# Nanobody substitutions against ribosomal protein uL14

The target is the bacterial large ribosomal subunit protein uL14.

Target sequence: MLKTESIVVVADNTGVKKAKIIRILKSSMARTATIADRVVVAVQEVASTSTIKKGEVSQAMIVRTRKEIARKDGTYVRFGDNAVILMSKDAKGEIKPIGKRIFGPVAKELRDLGYRNITNMAEEVV

Starting nanobody, numbered sequentially rather than by an antibody scheme: QVQLQESGGGLVQAGGSLRLSCAASGYIGGILSTGWYRQAPGKEREFVAAINIDGTTNYADSVKGRFTISRDNAKNTVYLQMNSLKPEDTAVYYCAANATLGDDLERYWGQGTQVTVSS

Structure prediction before any mutation:
């Protein structure tokens, strides 16, 4: 479970390395976010080649959490970090990934929810 | 919608100071971050400083230590205190805000205010 103020890894190839969650985009007064939830992040760290600058604000989607995820078969999965990918609104107004590749695995729950455009970008779905 | 109005620009000698103001109006409850960008003639617009909703500030390396961003929530105004100004700081300074509207994130810009630093 992630909350505002949480520092996350940016796992895509946008050049952003780390970001801070500043808003959770769930309906109502949600205090926590998990896999597939959309958030707003403030960029904390970027590579020198990044077109996205430190201090910029962007939408993002959660793809990995350290907090364990209970699966229907009674097993649990957790990841080595908390990670997001950056998202933006395209010309049609639809929210799409900014990057083209995701480093490391993404949670299977993304596939279950129909985010195949995202899971196809990842090295592995766990 | 968010409307932003900059003020406080002008002409100042090198080594001097100016304070820019950015007053926000309209649907301000969704603002998550407010900041300053600048654009010199013939150059691309560049980030200067920002303050987010939790009070965290970020600065471009070229202004760190000389510029201070702050916020007065009662007046819905963000300030940029610019000290030790250099001719290289000459530019149009734009206020920008990132705000949610529903479940979308939108960026809003002010009209700009001219800052000119003479040697």
């Amino acid at each position: 479970m992630l909350k505002t103020e949480s520092i996350v890894v940016v796992a895509d190839n946008t050049g952003v390395k780390k970001a801070k969650i500043i808003r959770i985009l769930k309906s109502s007064m949600a205090r926590t976010a998990t896999i597939a939830d959309r958030v707003v992040v403030a960029v904390q760290e970027v590579a020198s080649t990044s077109t996205i600058k430190k201090g910029e604000v962007s939408q993002a989607m959660i793809v990995r959490t350290r907090k364990e995820i209970a699966r229907k078969d009674g097993t649990y999965v957790r990841f080595g970090d908390n990670a997001v990918i950056l998202m933006s609104k395209d010309a049609k107004g639809e929210i799409k990934p900014i990057g083209k590749r995701i480093f490391g695995p993404v949670a299977k729950e993304l596939r279950d929810l129909g985010y195949r455009n995202i899971t196809n970008m990842a090295e592995e779905v766990v | 919608q968010v409307q932003l109005q900059e003020s406080g620009g002008g002409l100042v000698q090198a080594g001097g100071s100016l304070r820019l103001s950015c007053a926000a109006s309209g649907y301000i409850g969704g603002i998550l971050s407010t900041g300053w960008y600048r654009q010199a003639p013939g150059k691309e617009r560049e980030f200067v400083a920002a303050i987010n909703i939790d009070g965290t500030t970020n600065y471009a390396d070229s202004v760190k230590g000389r510029f201070t961003i702050s916020r007065d929530n009662a007046k819905n105004t963000v300030y940029l205190q610019m000290n030790s100004l250099k001719p290289e700081d000459t530019a149009v300074y734009y206020c920008a805000a990132n705000a949610t509207l529903g479940d979308d994130l939108e960026r809003y810009w002010g009209q700009g205010t001219q800052v000119t630093v003479s040697s």

All structures and binding changes here come from a model's assessment of each variant's interface, not from measurement.

## Asp103 to Tyr

Problem: How does the starting nanobody respond to Asp103 to Tyr in CDR3?

Solution: Predicted binding is improved, and this mutant becomes the parent, the best design so far. Tyrosine gives up the aspartate's salt bridge to target Arg38 but keeps the backbone hydrogen bond to it and rests against target Lys26. Binder Asp104 takes over the bridge, so the loop seems to gain packing without sacrificing charge pairing.

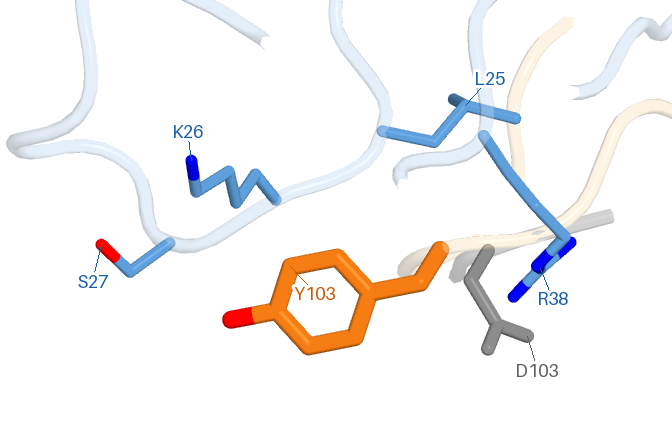
Asp103 to Tyr, with the old side chain gray, the new one orange, and target Leu25, Lys26, Ser27 and Arg38 blue. Here and below, any dashes link polar atoms that lie close in one sampled model; the text follows the consensus of the predictions, so the two can differ.

## Tyr103 to Ile

Problem: What follows from Tyr103 to Ile at the same position?

Solution: Predicted affinity falls, so tyrosine stays. Isoleucine only grazes target Leu25, Lys26 and Arg38, and the backbone hydrogen bond disappears, as does the bridge from binder Asp104 to target Arg38. A side chain that branches so near the backbone may shift the loop.

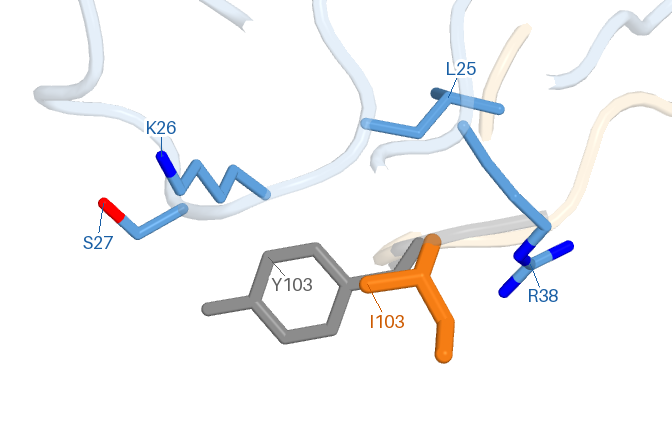
Tyr103 to Ile beside target Leu25, Lys26, Ser27 and Arg38.

## Asp54 to Leu and Asp104 to Glu

Problem: What happens when Asp54 to Leu in CDR2 accompanies Asp104 to Glu in CDR3?

Solution: Predicted binding is greatly improved, and both substitutions are carried forward. Binder Asp54 pairs with target Lys20 but lies near the like charge of target Glu5. Leucine trades that mixed situation for nonpolar contact with target Ile22, which binder Ile53 now also meets. At position 104, glutamate keeps the bridges to target Arg38 and Lys89. This mutant alone cannot apportion the credit.

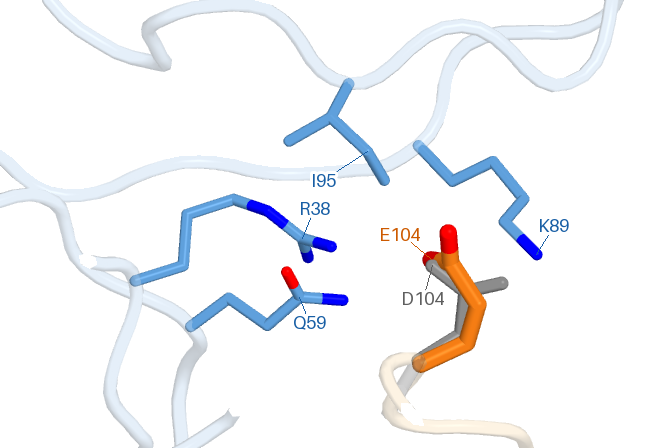
Asp104 to Glu among target Arg38, Gln59, Lys89 and Ile95.

## Glu104 to Asp

Problem: With Leu54 in place, what does the reversal Glu104 to Asp do?

Solution: Predicted binding is essentially unchanged, and the parent keeps glutamate. Either acid reaches target Arg38 and Lys89, so length appears to matter little here. This points to binder Leu54 as the main source of the preceding gain.

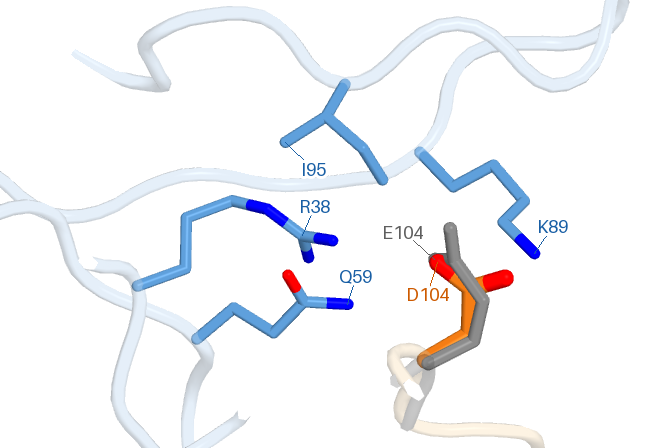
Glu104 to Asp near target Arg38, Gln59, Lys89 and Ile95.

## Leu32 to Tyr

Problem: How does Leu32 to Tyr in CDR1 fare?

Solution: It is expected to hurt badly and is dropped. The parent's leucine sits against target Ile22, Arg23 and Val40, a largely nonpolar patch on the strands. With tyrosine, the nanobody cannot be placed reliably. The larger ring and its hydroxyl may not fit, though there are no dependable contacts to confirm this.

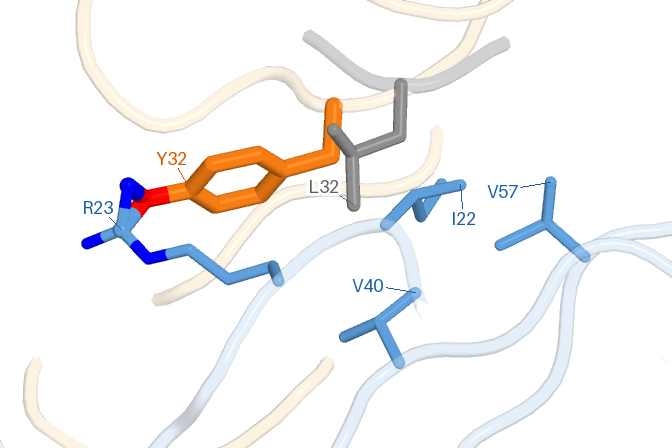
Leu32 to Tyr facing target Ile22, Arg23, Val40 and Val57.

## Leu32 to Ile and Glu106 to Tyr

Problem: What comes of pairing Leu32 to Ile in CDR1 with Glu106 to Tyr in CDR3?

Solution: Predicted affinity falls steeply, and neither is kept. Isoleucine still touches target Ile22, Arg23 and Val40, whereas tyrosine replaces a salt bridge to target Lys89 with a glancing contact. The lost charge pair is a plausible cause, but CDR2 contacts also rearrange, and isoleucine's different shape may contribute.

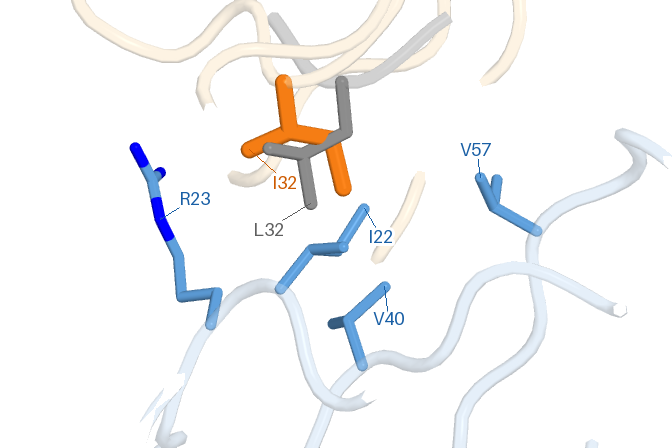
Leu32 to Ile beside target Ile22, Arg23, Val40 and Val57.

## Leu32 to Ile and Tyr103 to Glu

Problem: What if Leu32 to Ile comes instead with Tyr103 to Glu in CDR3?

Solution: The pair is predicted to be very harmful, so the parent stands. Isoleucine keeps leucine's partners and adds target Val57. Glutamate retains the backbone bond to target Arg38 but loses tyrosine's packing and hydrogen bond at target Ser27. Since both mutants containing Ile32 fare poorly, leucine's shape may matter, although neither isolates that substitution.

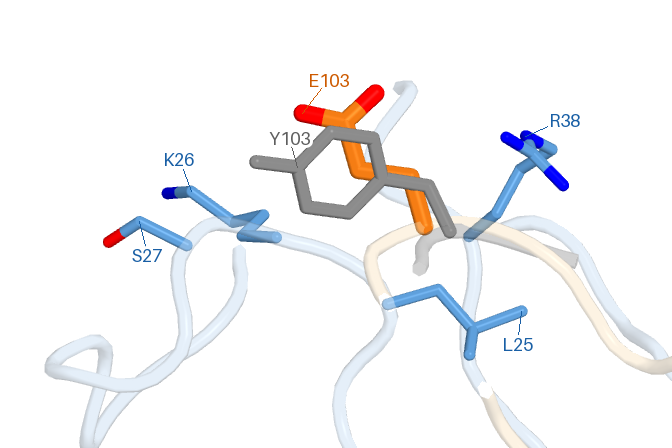
Tyr103 to Glu alongside target Leu25, Lys26, Ser27 and Arg38.

## Thr100 to Asp and Glu104 to Asn

Problem: Within CDR3, what is the joint effect of Thr100 to Asp and Glu104 to Asn?

Solution: Predicted binding is reduced, and the mutant is set aside. Aspartate turns threonine's hydrogen bond with target Arg23 into a salt bridge and touches target Leu25. Neutral asparagine, however, offers only a hydrogen bond to target Arg38 in place of glutamate's bridges to Arg38 and Lys89. That loss may outweigh the new pairing, but the effects cannot be separated.

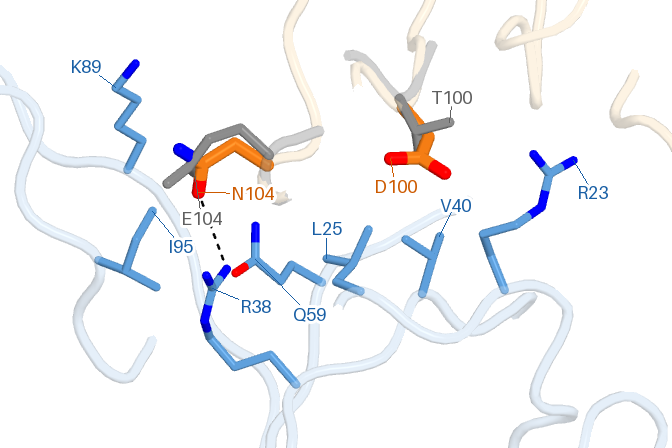
Thr100 to Asp and Glu104 to Asn, with target residues including Arg23, Leu25, Arg38 and Lys89.

## Leu54 to Arg and Thr56 to Leu

Problem: How do Leu54 to Arg and Thr56 to Leu, both in CDR2, affect the design?

Solution: They are expected to hurt severely and are discarded. In the parent, Leu54 covers target Ile22, and Thr56 lies along target Lys54 and Gly55. The mutant has no trustworthy bound arrangement. Charged arginine is probably a poor partner for nonpolar Ile22, but the bulkier residue at binder position 56 could also be responsible.

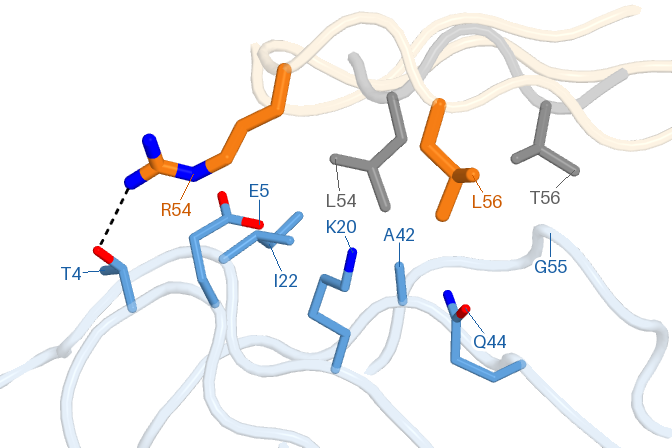
Leu54 to Arg and Thr56 to Leu, with target residues including Glu5, Lys20, Ile22 and Gly55.

## Ser33 to Phe

Problem: What does Ser33 to Phe do in CDR1?

Solution: It is predicted to be harmless but offers no clear gain, so serine remains. The ring keeps serine's contact with target Val57 and extends to target Glu56. Binder Asn98 and Leu105 also reach that valine, while binder Ile53 leaves target Ile22, so gains and losses may cancel.

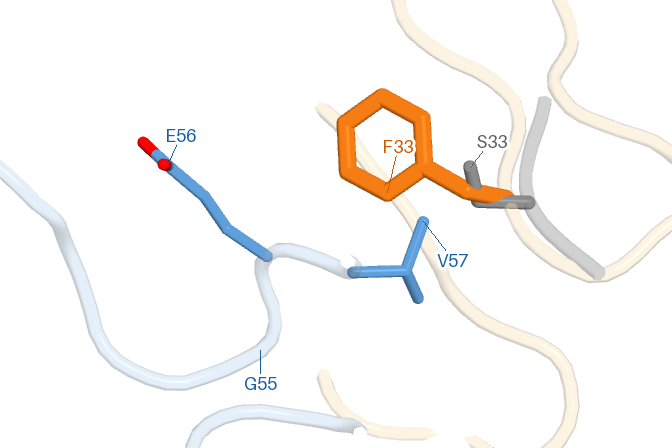
Ser33 to Phe next to target Gly55, Glu56 and Val57.

## Tyr103 to Leu and Glu104 to Asp

Problem: Where do the CDR3 substitutions Tyr103 to Leu and Glu104 to Asp leave the design?

Solution: Predicted affinity stays about level, and the parent is retained. Leucine loses the contacts with target Ser27 yet preserves packing against target Lys26 and the backbone bond to target Arg38. Aspartate bridges to that arginine, though no longer to target Lys89. An aromatic ring at binder position 103 thus seems dispensable in this setting.

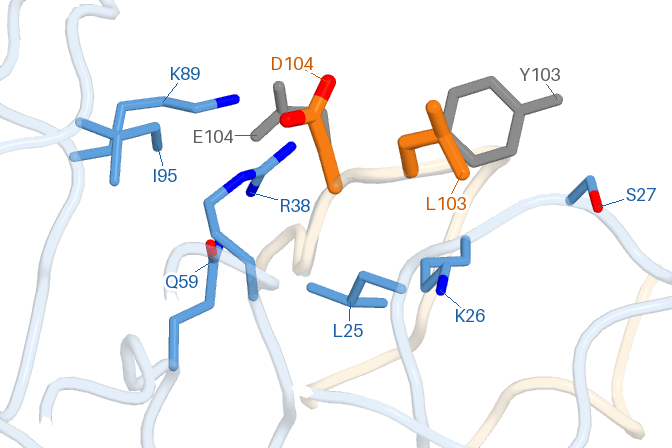
Tyr103 to Leu and Glu104 to Asp, with target residues including Lys26, Ser27, Arg38 and Lys89.

## Asn58 to Gly

Problem: What results from Asn58 to Gly in CDR2?

Solution: Predicted affinity rises, making this mutant the new parent. Asparagine leans on target Lys53, whereas glycine forms a hydrogen bond from its own backbone to that of target Lys54. The binder framework joins in: Tyr37 hydrogen bonds to target Glu56, and Phe47 meets target Lys53 and Glu56. Some contact with target Gly55 is lost, but removing the side chain may let this target loop settle closer.

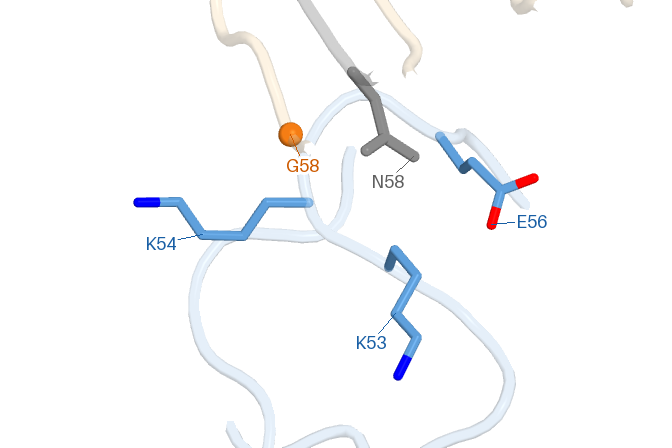
Asn58 to Gly beside target Lys53, Lys54 and Glu56.

## Glu106 to Val

Problem: How does the new parent respond to Glu106 to Val in CDR3?

Solution: Predicted binding is sharply reduced, so glutamate stays. Valine cannot make the salt bridge to target Lys89, and the nanobody's placement becomes uncertain. Because this substitution comes alone, it supports a need for the acid, consistent with the earlier mutant containing Tyr106.

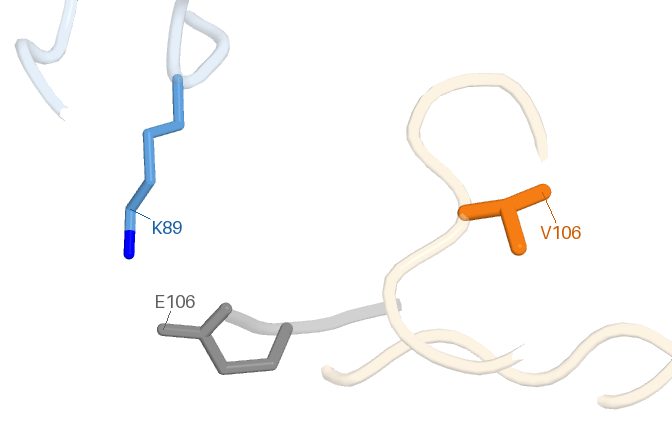
Glu106 to Val, superimposed on the parent's pose, near target Lys89.

## Ser33 to Phe with Gly58 present

Problem: What does Ser33 to Phe in CDR1 do now that the parent carries Gly58?

Solution: This time it is predicted to be very harmful, and it is rejected. The ring again touches target Glu56 and Val57, but binder Tyr37 loses its hydrogen bond to the former and binder Leu32 its contact with the latter. Binder Ala50 also parts from target Gly55. The fit adopted with Gly58 may leave less room, showing that tolerance in one parent need not transfer to another.

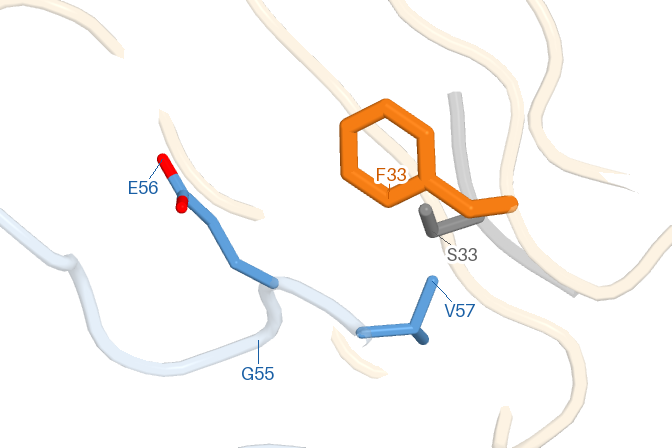
Ser33 to Phe by target Gly55, Glu56 and Val57.

## Leu32 to Gln and Thr57 to Tyr

Problem: What is the effect of Leu32 to Gln in CDR1 together with Thr57 to Tyr in CDR2?

Solution: The combination is expected to hurt and is not kept. Glutamine holds on to target Ile22 and Val57 but loses leucine's contacts with target Arg23 and Val40. Binder residue 57 merely brushes target Lys54 and Gly55 in either form. Poorer nonpolar packing at position 32 is the likelier explanation, though it is not isolated.

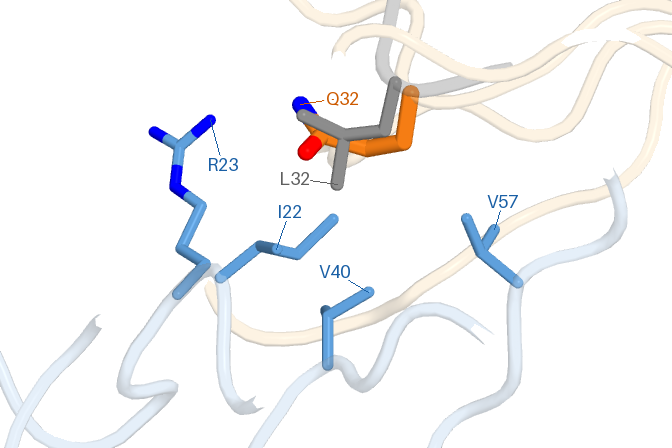
Leu32 to Gln facing target Ile22, Arg23, Val40 and Val57.

## Tyr103 to Asp

Problem: What happens when Tyr103 to Asp restores the starting residue in CDR3?

Solution: Predicted binding is about the same, and the parent keeps tyrosine. Aspartate gives up contacts along the target loop from Leu25 to Ser28, but keeps the backbone bond to target Arg38 and regains a salt bridge there. Tyrosine's early advantage apparently depends on the rest of the interface, and the contacts do not fully explain why.

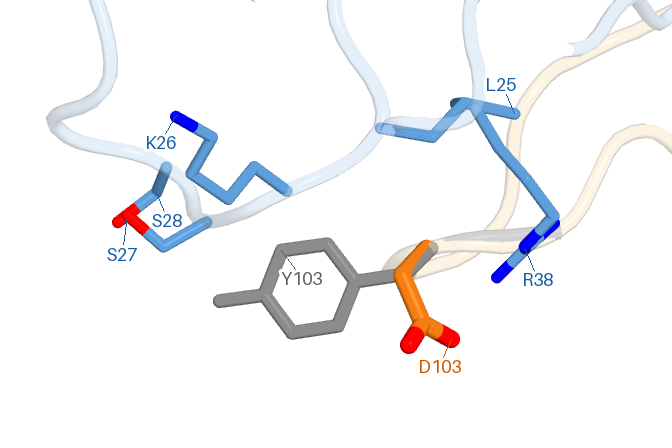
Tyr103 to Asp near target Leu25, Lys26, Ser27, Ser28 and Arg38.

## The resulting design and what uL14 wants

The best design comes from the Asn58 to Gly mutant and also carries Asp54 to Leu, Asp103 to Tyr and Asp104 to Glu. Its predicted binding is greatly improved over the start, and its interface is modelled with confidence.

Final sequence: QVQLQESGGGLVQAGGSLRLSCAASGYIGGILSTGWYRQAPGKEREFVAAINILGTTGYADSVKGRFTISRDNAKNTVYLQMNSLKPEDTAVYYCAANATLGYELERYWGQGTQVTVSS

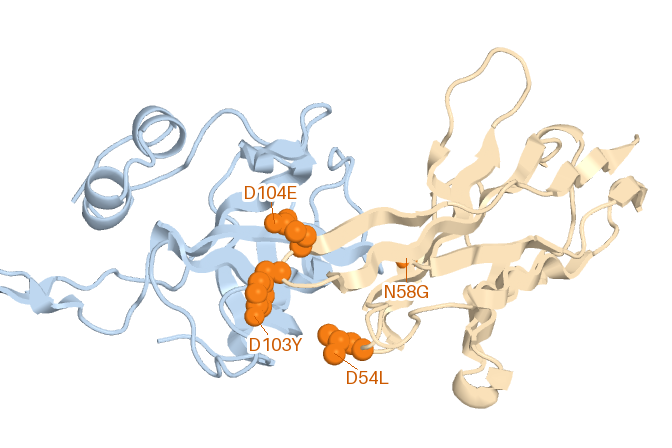
The whole final complex, with the target pale blue, the binder pale orange and side chains that differ from the start as orange spheres.

The predictions favor nonpolar cover for the target's strands around Ile22, Val40 and Val57, supplied by leucines at binder positions 32 and 54. Binder Leu105 adds to this packing but is never varied. Beside that patch, they favor acids facing target Arg38 and Lys89: glutamate or aspartate at binder position 104, and glutamate at 106.

Against the target loop from Lys53 to Gly55, they favor glycine at binder position 58, combined with a small serine at 33. Position 103 is more permissive, accepting tyrosine, leucine or aspartate in the later designs, each with the backbone bond to target Arg38 intact.

The predictions argue against replacing binder Leu32, removing the charge at 106, placing isoleucine at 103, or combining Phe33 with Gly58. Arginine at 54 and a neutral residue at 104 also look unfavorable, though that evidence comes only from paired substitutions.